Our target was an alpha/beta fold hydrolase from Actinomycetes, possibly just one domain of it: MLEPLTHTVMGLPMASWRRRGPGPAVVCVHGAGVSSRELLPFVGVLGRTHDTWSVDLPGFGRSGKPDDLPTVAGLADALAAWLKAAELERPCVLGESFGCQVAVELAVRFRA

We started from this 71-residue minibinder: MEDLREALARLHRLNRRSGGPYGRVAVVVFRNDGRPRIRVFPISARDERELERDAERILAAIDEAEEEARS

At the site, the binder's first strand paired with the target's V93 and G95, and the loop before it met S97. On one side, binder helix 1 lay against the target helix bearing C100, V104 and V108. On the other, helix 2 covered the target's P41, F42, V45 and L46.

Every structure and binding change here came from a prediction model, and none from the lab. Each mutant was built on the best design so far, the template, and compared with it.

We began with L8R+I58A, which was predicted to bind more strongly than the starting design. On helix 1, R8 kept leucine's contact with the target's V104 and added a salt bridge to E105, as suits a long chain with a charged tip. On helix 2, A58 still touched the target's F42 but no longer reached L94. The salt bridge may explain the gain, though neither swap was tested alone. This became the template.

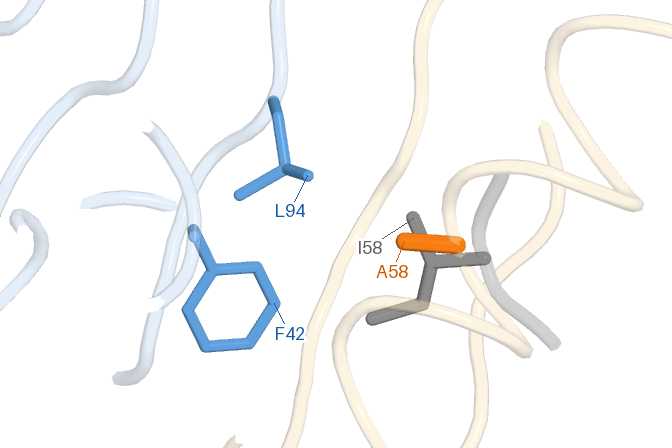
I58A beside the target's F42 and L94, with the old side chain gray, the new one orange and target residues blue. Only one of the repeated predictions is pictured each time, with dashes for its possible hydrogen bonds; a bond that most other predictions lack is treated as absent in the text.

As a result of Y22V+I43V, predicted affinity decreased, so the template stayed. Both positions lay in binder loops. Y22 had grazed the target's S97, whereas V22 made no lasting contact, and position 43 traded a faint touch on E96 for one on F42. Such marginal contacts explained little.

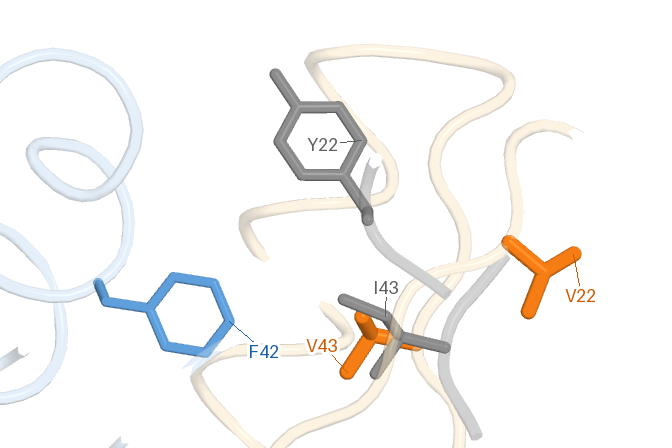
Y22V and I43V near the target's F42, with the old binder laid onto the new pose.

V28F+D54L+A55I was computed to leave the binder far less able to bind, and the model could not place it reliably. In the template, V28 paired its backbone with the target's V93 and rested against A103. On helix 2, A55 met the target's F42 and V45, and D54 brushed F42. Extra bulk may have crowded these spots, but without a trustworthy pose that was a guess.

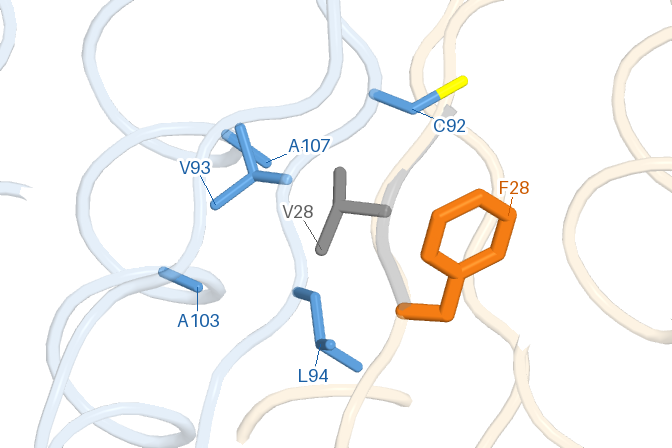
V28F among the target's C92, V93, L94, A103 and A107.

In the model, L11Y+N32R diminished affinity. L11, on helix 1, had nestled against the target's C100, Q101 and V104. Tyrosine reached the backbone of S97 with a hydrogen bond but gave up V104, perhaps a poor trade. In a binder loop, R32 lost asparagine's faint contact with the target's R90.

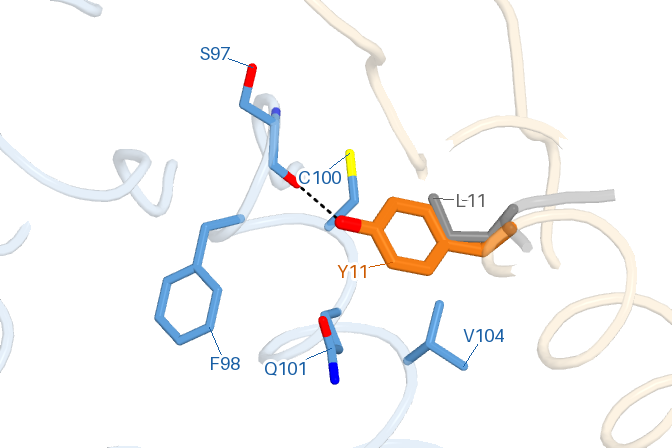
L11Y with the target's S97, C100, Q101 and V104.

Introduced into the template, G34E+E56A was a predicted setback. E34, on strand 2, gained a backbone hydrogen bond to the target's R111. But E56, on helix 2, had lain against the target's V45 and formed a salt bridge with R48. Alanine, short and uncharged, did neither, which plausibly outweighed the new bond.

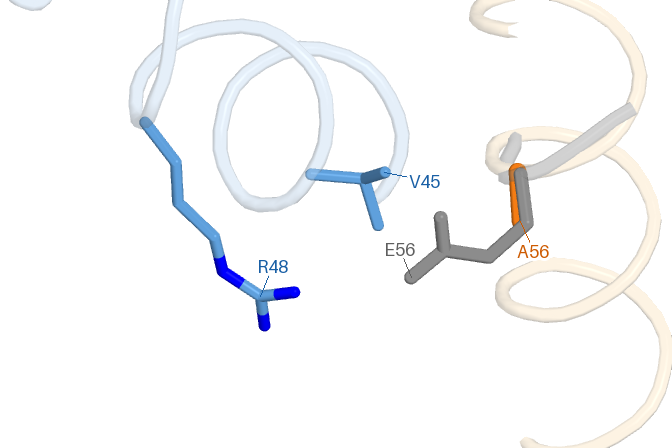
E56A opposite the target's V45 and R48.

The A55M+L59M mutant was expected to bind less strongly than the template. M55 added the target's P41 to its contacts with F42 and V45, while position 59 moved from L46 to V45. Between them, the binder's E56 lost both V45 and its salt bridge. The longer side chains may have shifted helix 2.

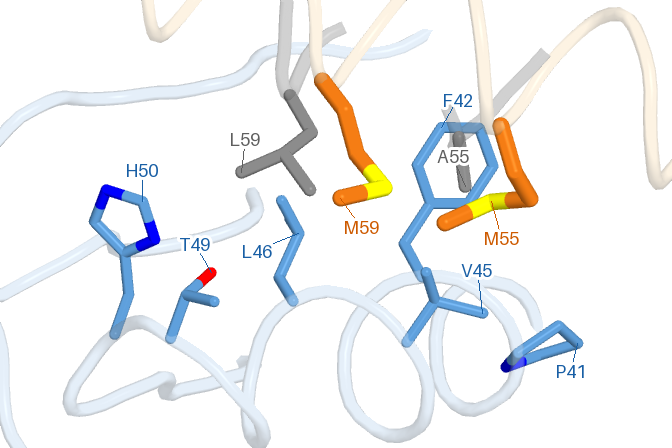
A55M and L59M against the target's P41, F42, V45 and L46.

With N15Y+R24P+V40I, predicted affinity increased, giving us a new template. N15, on helix 1, had only skimmed the target's Q101. Tyrosine lay against Q101 and S97, and hydrogen-bonded to the S97 backbone. P24 kept its own backbone bond to S97 and now touched the target's C100, while neighboring G23 gained a backbone bond to E96. Proline restricts a backbone, so it may have steadied this loop. Position 40, on strand 2, had no lasting target contact before or after.

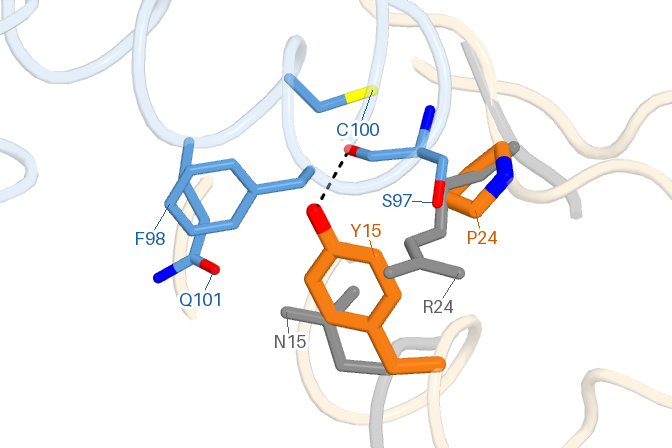
R24P and N15Y beside the target's S97, F98, C100 and Q101.

L11M+P24L was computed to leave the binder less able to bind. M11 spread from the target's C100 to Q101 and V104 as well. L24 kept the backbone bond to S97 but lost C100, and the binder's G23 lost its bond to E96. That fitted the idea that proline shaped the loop, although methionine could have shared the blame.

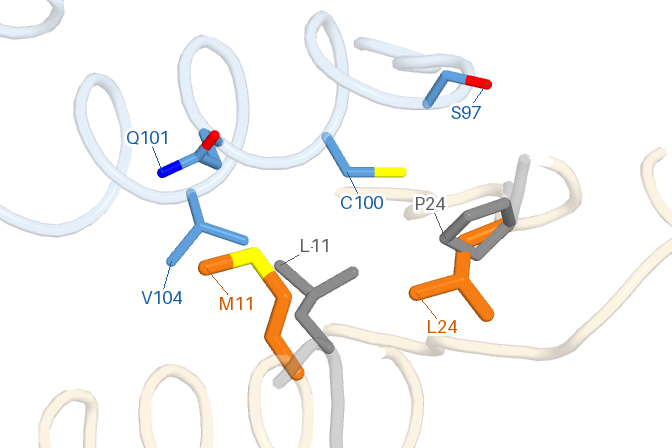
P24L and L11M with the target's S97, C100, Q101 and V104.

G23K+A55I appeared in the model to diminish affinity. Lysine replaced glycine's backbone bond to the target's E96 with a salt bridge. I55 reached the target's P41, but the binder's E56 lost V45 and R48, just as it had beside M55. Again, enlarging position 55 may have cost more next door than it gained.

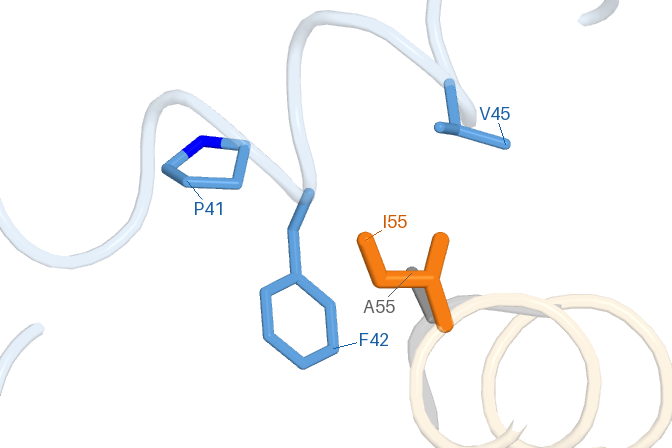
A55I against the target's P41, F42 and V45.

F30V+A55M+E56L was a large setback for predicted binding. The ring of F30, on strand 1, had spanned the target's R90, L106, A107 and F110, and valine retained only F110. M55 again added the target's P41, while L56 lost the salt bridge and hardly reached V45. The binder thus gave up contacts on both sides of its strand.

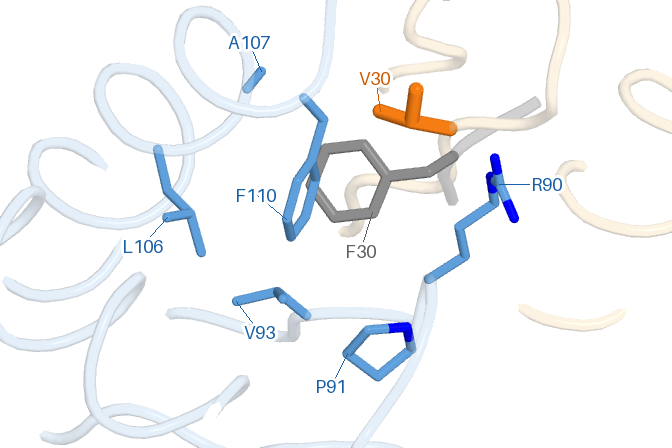
F30V facing the target's R90, L106, A107 and F110.

The A7V+F30Y+R31T mutant was predicted to bind more strongly, and it became the template. Y30 kept an aromatic ring against the target's R90, A107 and F110, though it lost L106. V7, on helix 1, just reached the target's V104, while T31 gave up a backbone hydrogen bond to R90. These contacts did not account for the gain, but they suggested that position 30 could take either ring.

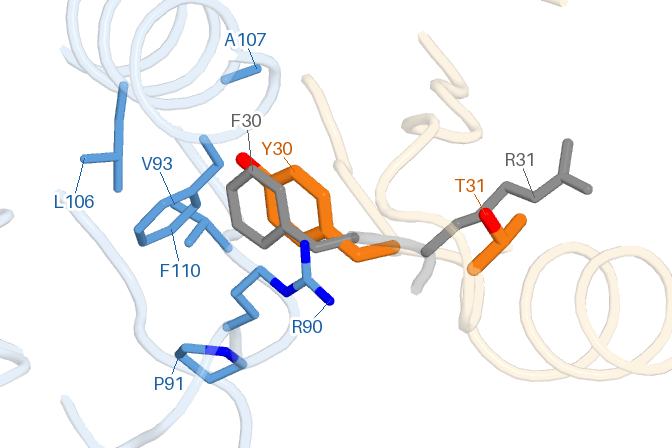
F30Y and R31T near the target's R90, L106, A107 and F110.

As a result of G23R+V29H, computed affinity fell sharply. Like lysine, R23 formed a salt bridge with the target's E96 in place of the backbone bond. Glycine can adopt backbone angles that other residues resist, and this loop may have needed them. On strand 1, the more polar H29 largely lost valine's packing against the target's C92, so either swap could have hurt.

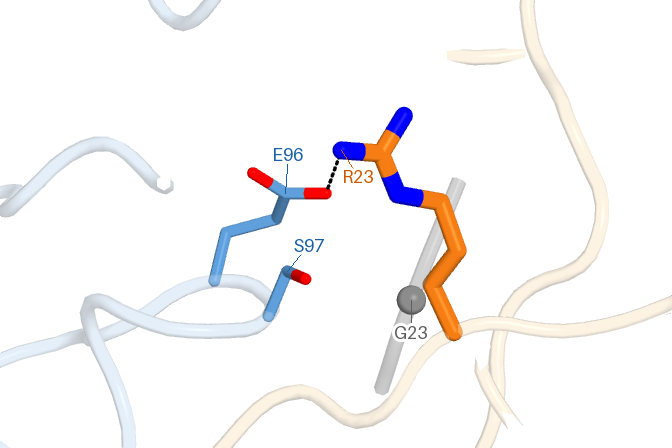
G23R beside the target's E96 and S97.

V25A+L51Y was expected to leave the binder much less able to bind. V25, on strand 1, had sat against the target's F42 and L94. Alanine lost both and made a backbone bond to S97, while the binder's Y15 and G23 lost their hydrogen bonds. On helix 2, Y51 extended from the target's P41 to E38 and F42, but that wider reach apparently could not offset the disruption around the loop.

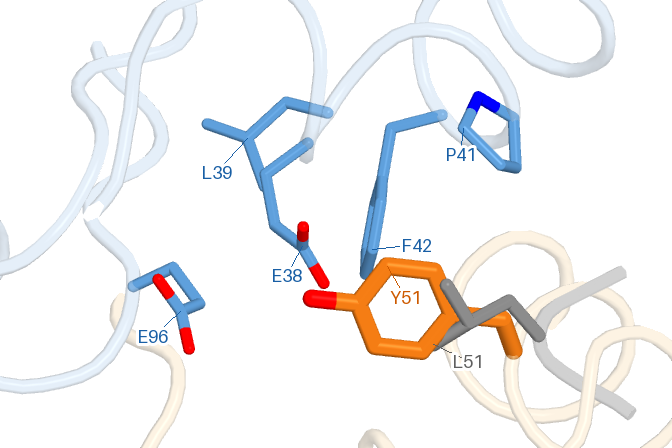
L51Y with the target's E38, P41 and F42.

L11A+G23R greatly diminished modelled affinity. A11 touched the target's V104 instead of C100, and the binder's Y15 lost its bond to S97. R23 once more exchanged the backbone bond to the target's E96 for a salt bridge. Complementary charge at position 23 had repeatedly failed to pay off, though always with another swap alongside.

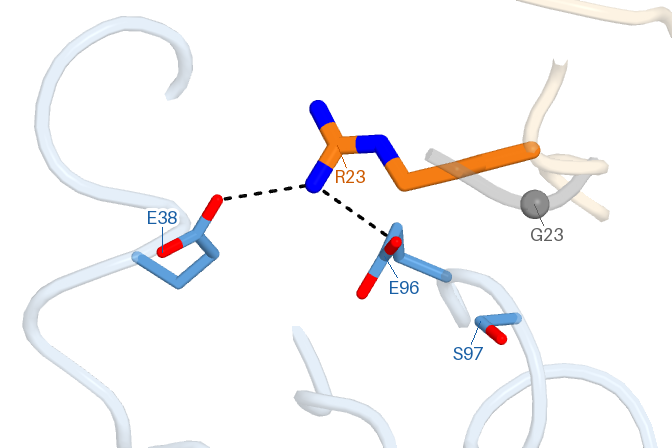
G23R near the target's E38, E96 and S97.

Introduced into the template, N32R+I40L was a predicted improvement, and we carried it forward. Neither position held a lasting target contact, before or after. Elsewhere, the binder's Y15 regained the target's Q101 and its P24 regained C100, so the effect may have been indirect. N32R had also appeared in a weaker mutant, with L11Y, which showed how little a combined result says about one swap.

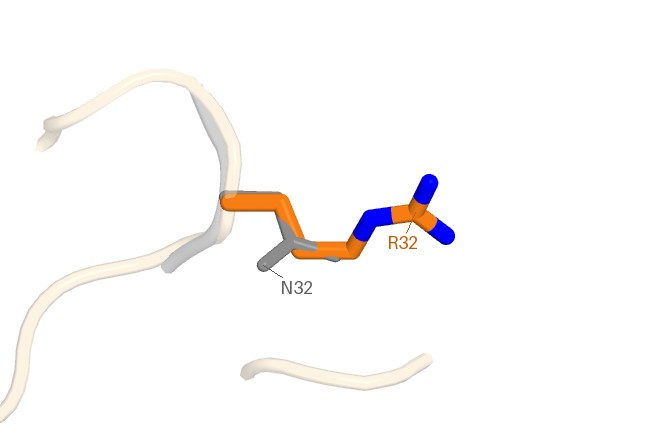
N32R, with no target residue close enough to be drawn.

The R35L+L51Y+A55D mutant was predicted to bind far less strongly. L35, on strand 2, gained only a glancing contact with the target's R111. This time Y51 lost its hold on the target altogether, where leucine had touched P41. D55 kept the target's F42 but lost V45, and placing a charge against that hydrophobic patch was probably costly.

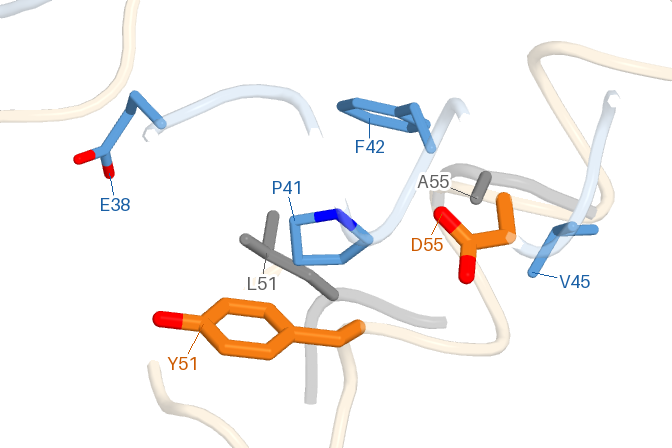
A55D and L51Y opposite the target's E38, P41, F42 and V45.

With M1K+Y22K+L59M, computed affinity dropped steeply. M1 had rested against the target's R111, but lysine, carrying the same charge as arginine, did not. K22 only brushed the target's S97, where tyrosine had brushed E38 and E96, and the binder's Y15 and G23 lost their hydrogen bonds. M59 kept the target's L46 and added V45, so the lost contacts lay away from helix 2.

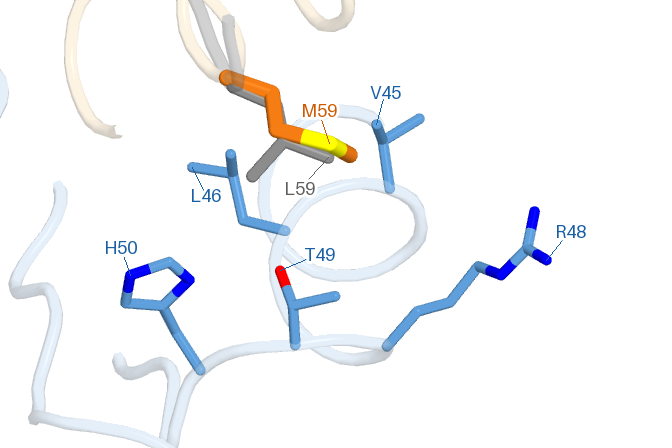
L59M beside the target's V45 and L46.

Y15L+P24S+A26Q was predicted to leave the binder far less able to bind. L15 still touched the target's S97 and Q101 but had no hydroxyl for the hydrogen bond. S24 and Q26 lost their backbone bonds to the target's S97 and G95, along with their packing on C100, and Q26 met F42 instead. The binder's V25 and V27 took over those bonds, suggesting that the strand had slipped by one residue.

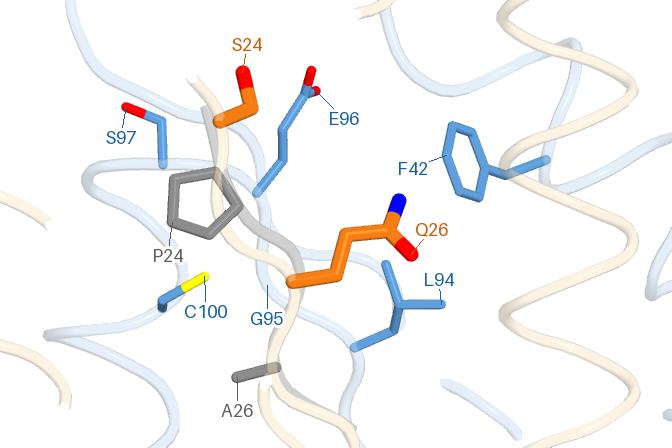
A26Q and P24S near the target's F42, G95, S97 and C100.

The best design was therefore the template left by N32R+I40L, predicted to bind far better than the start, with a confidently modelled interface. In all, it carried A7V+L8R+N15Y+R24P+F30Y+R31T+N32R+V40L+I58A.

Its sequence was: MEDLREVRARLHRLYRRSGGPYGPVAVVVYTRDGRPRIRLFPISARDERELERDAERALAAIDEAEEEARS

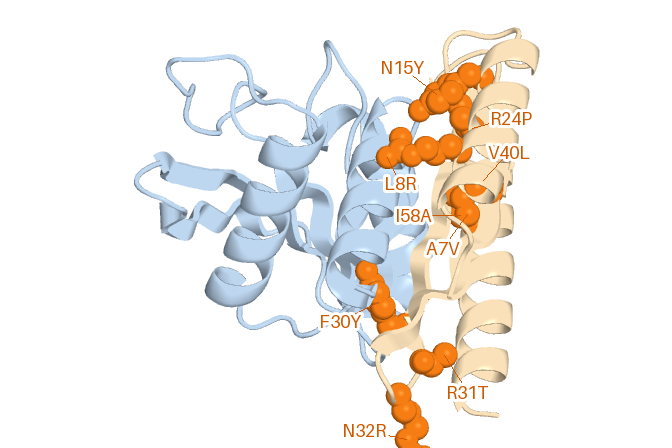
The whole final complex, with the target pale blue, the binder pale orange and side chains that differ from the start as orange spheres.

So what did this target want? Since the swaps always came in groups, the answers are inferences. At the center, the predictions favored backbone pairing of binder positions 24, 26 and 28 with the target's S97, G95 and V93. That went with glycine at 23, proline at 24, alanine at 26 and valines at 25, 28 and 29, followed by an aromatic ring at 30 for the target's A107 and F110.

On binder helix 1, they favored arginine at 8 for the target's E105, leucine at 11 for C100, and tyrosine at 15 for the S97 backbone. On helix 2, they favored leucines at 51 and 59 and alanines at 55 and 58 over the hydrophobic patch from the target's P41 to L46, with glutamate at 56 for R48.

They argued against a long basic side chain at binder position 23, bulk or charge at 55, tyrosine at 51, and losing the ring at 30 or the acid at 56. Above all, they favored keeping the strand and its loop in place over reaching for extra contacts.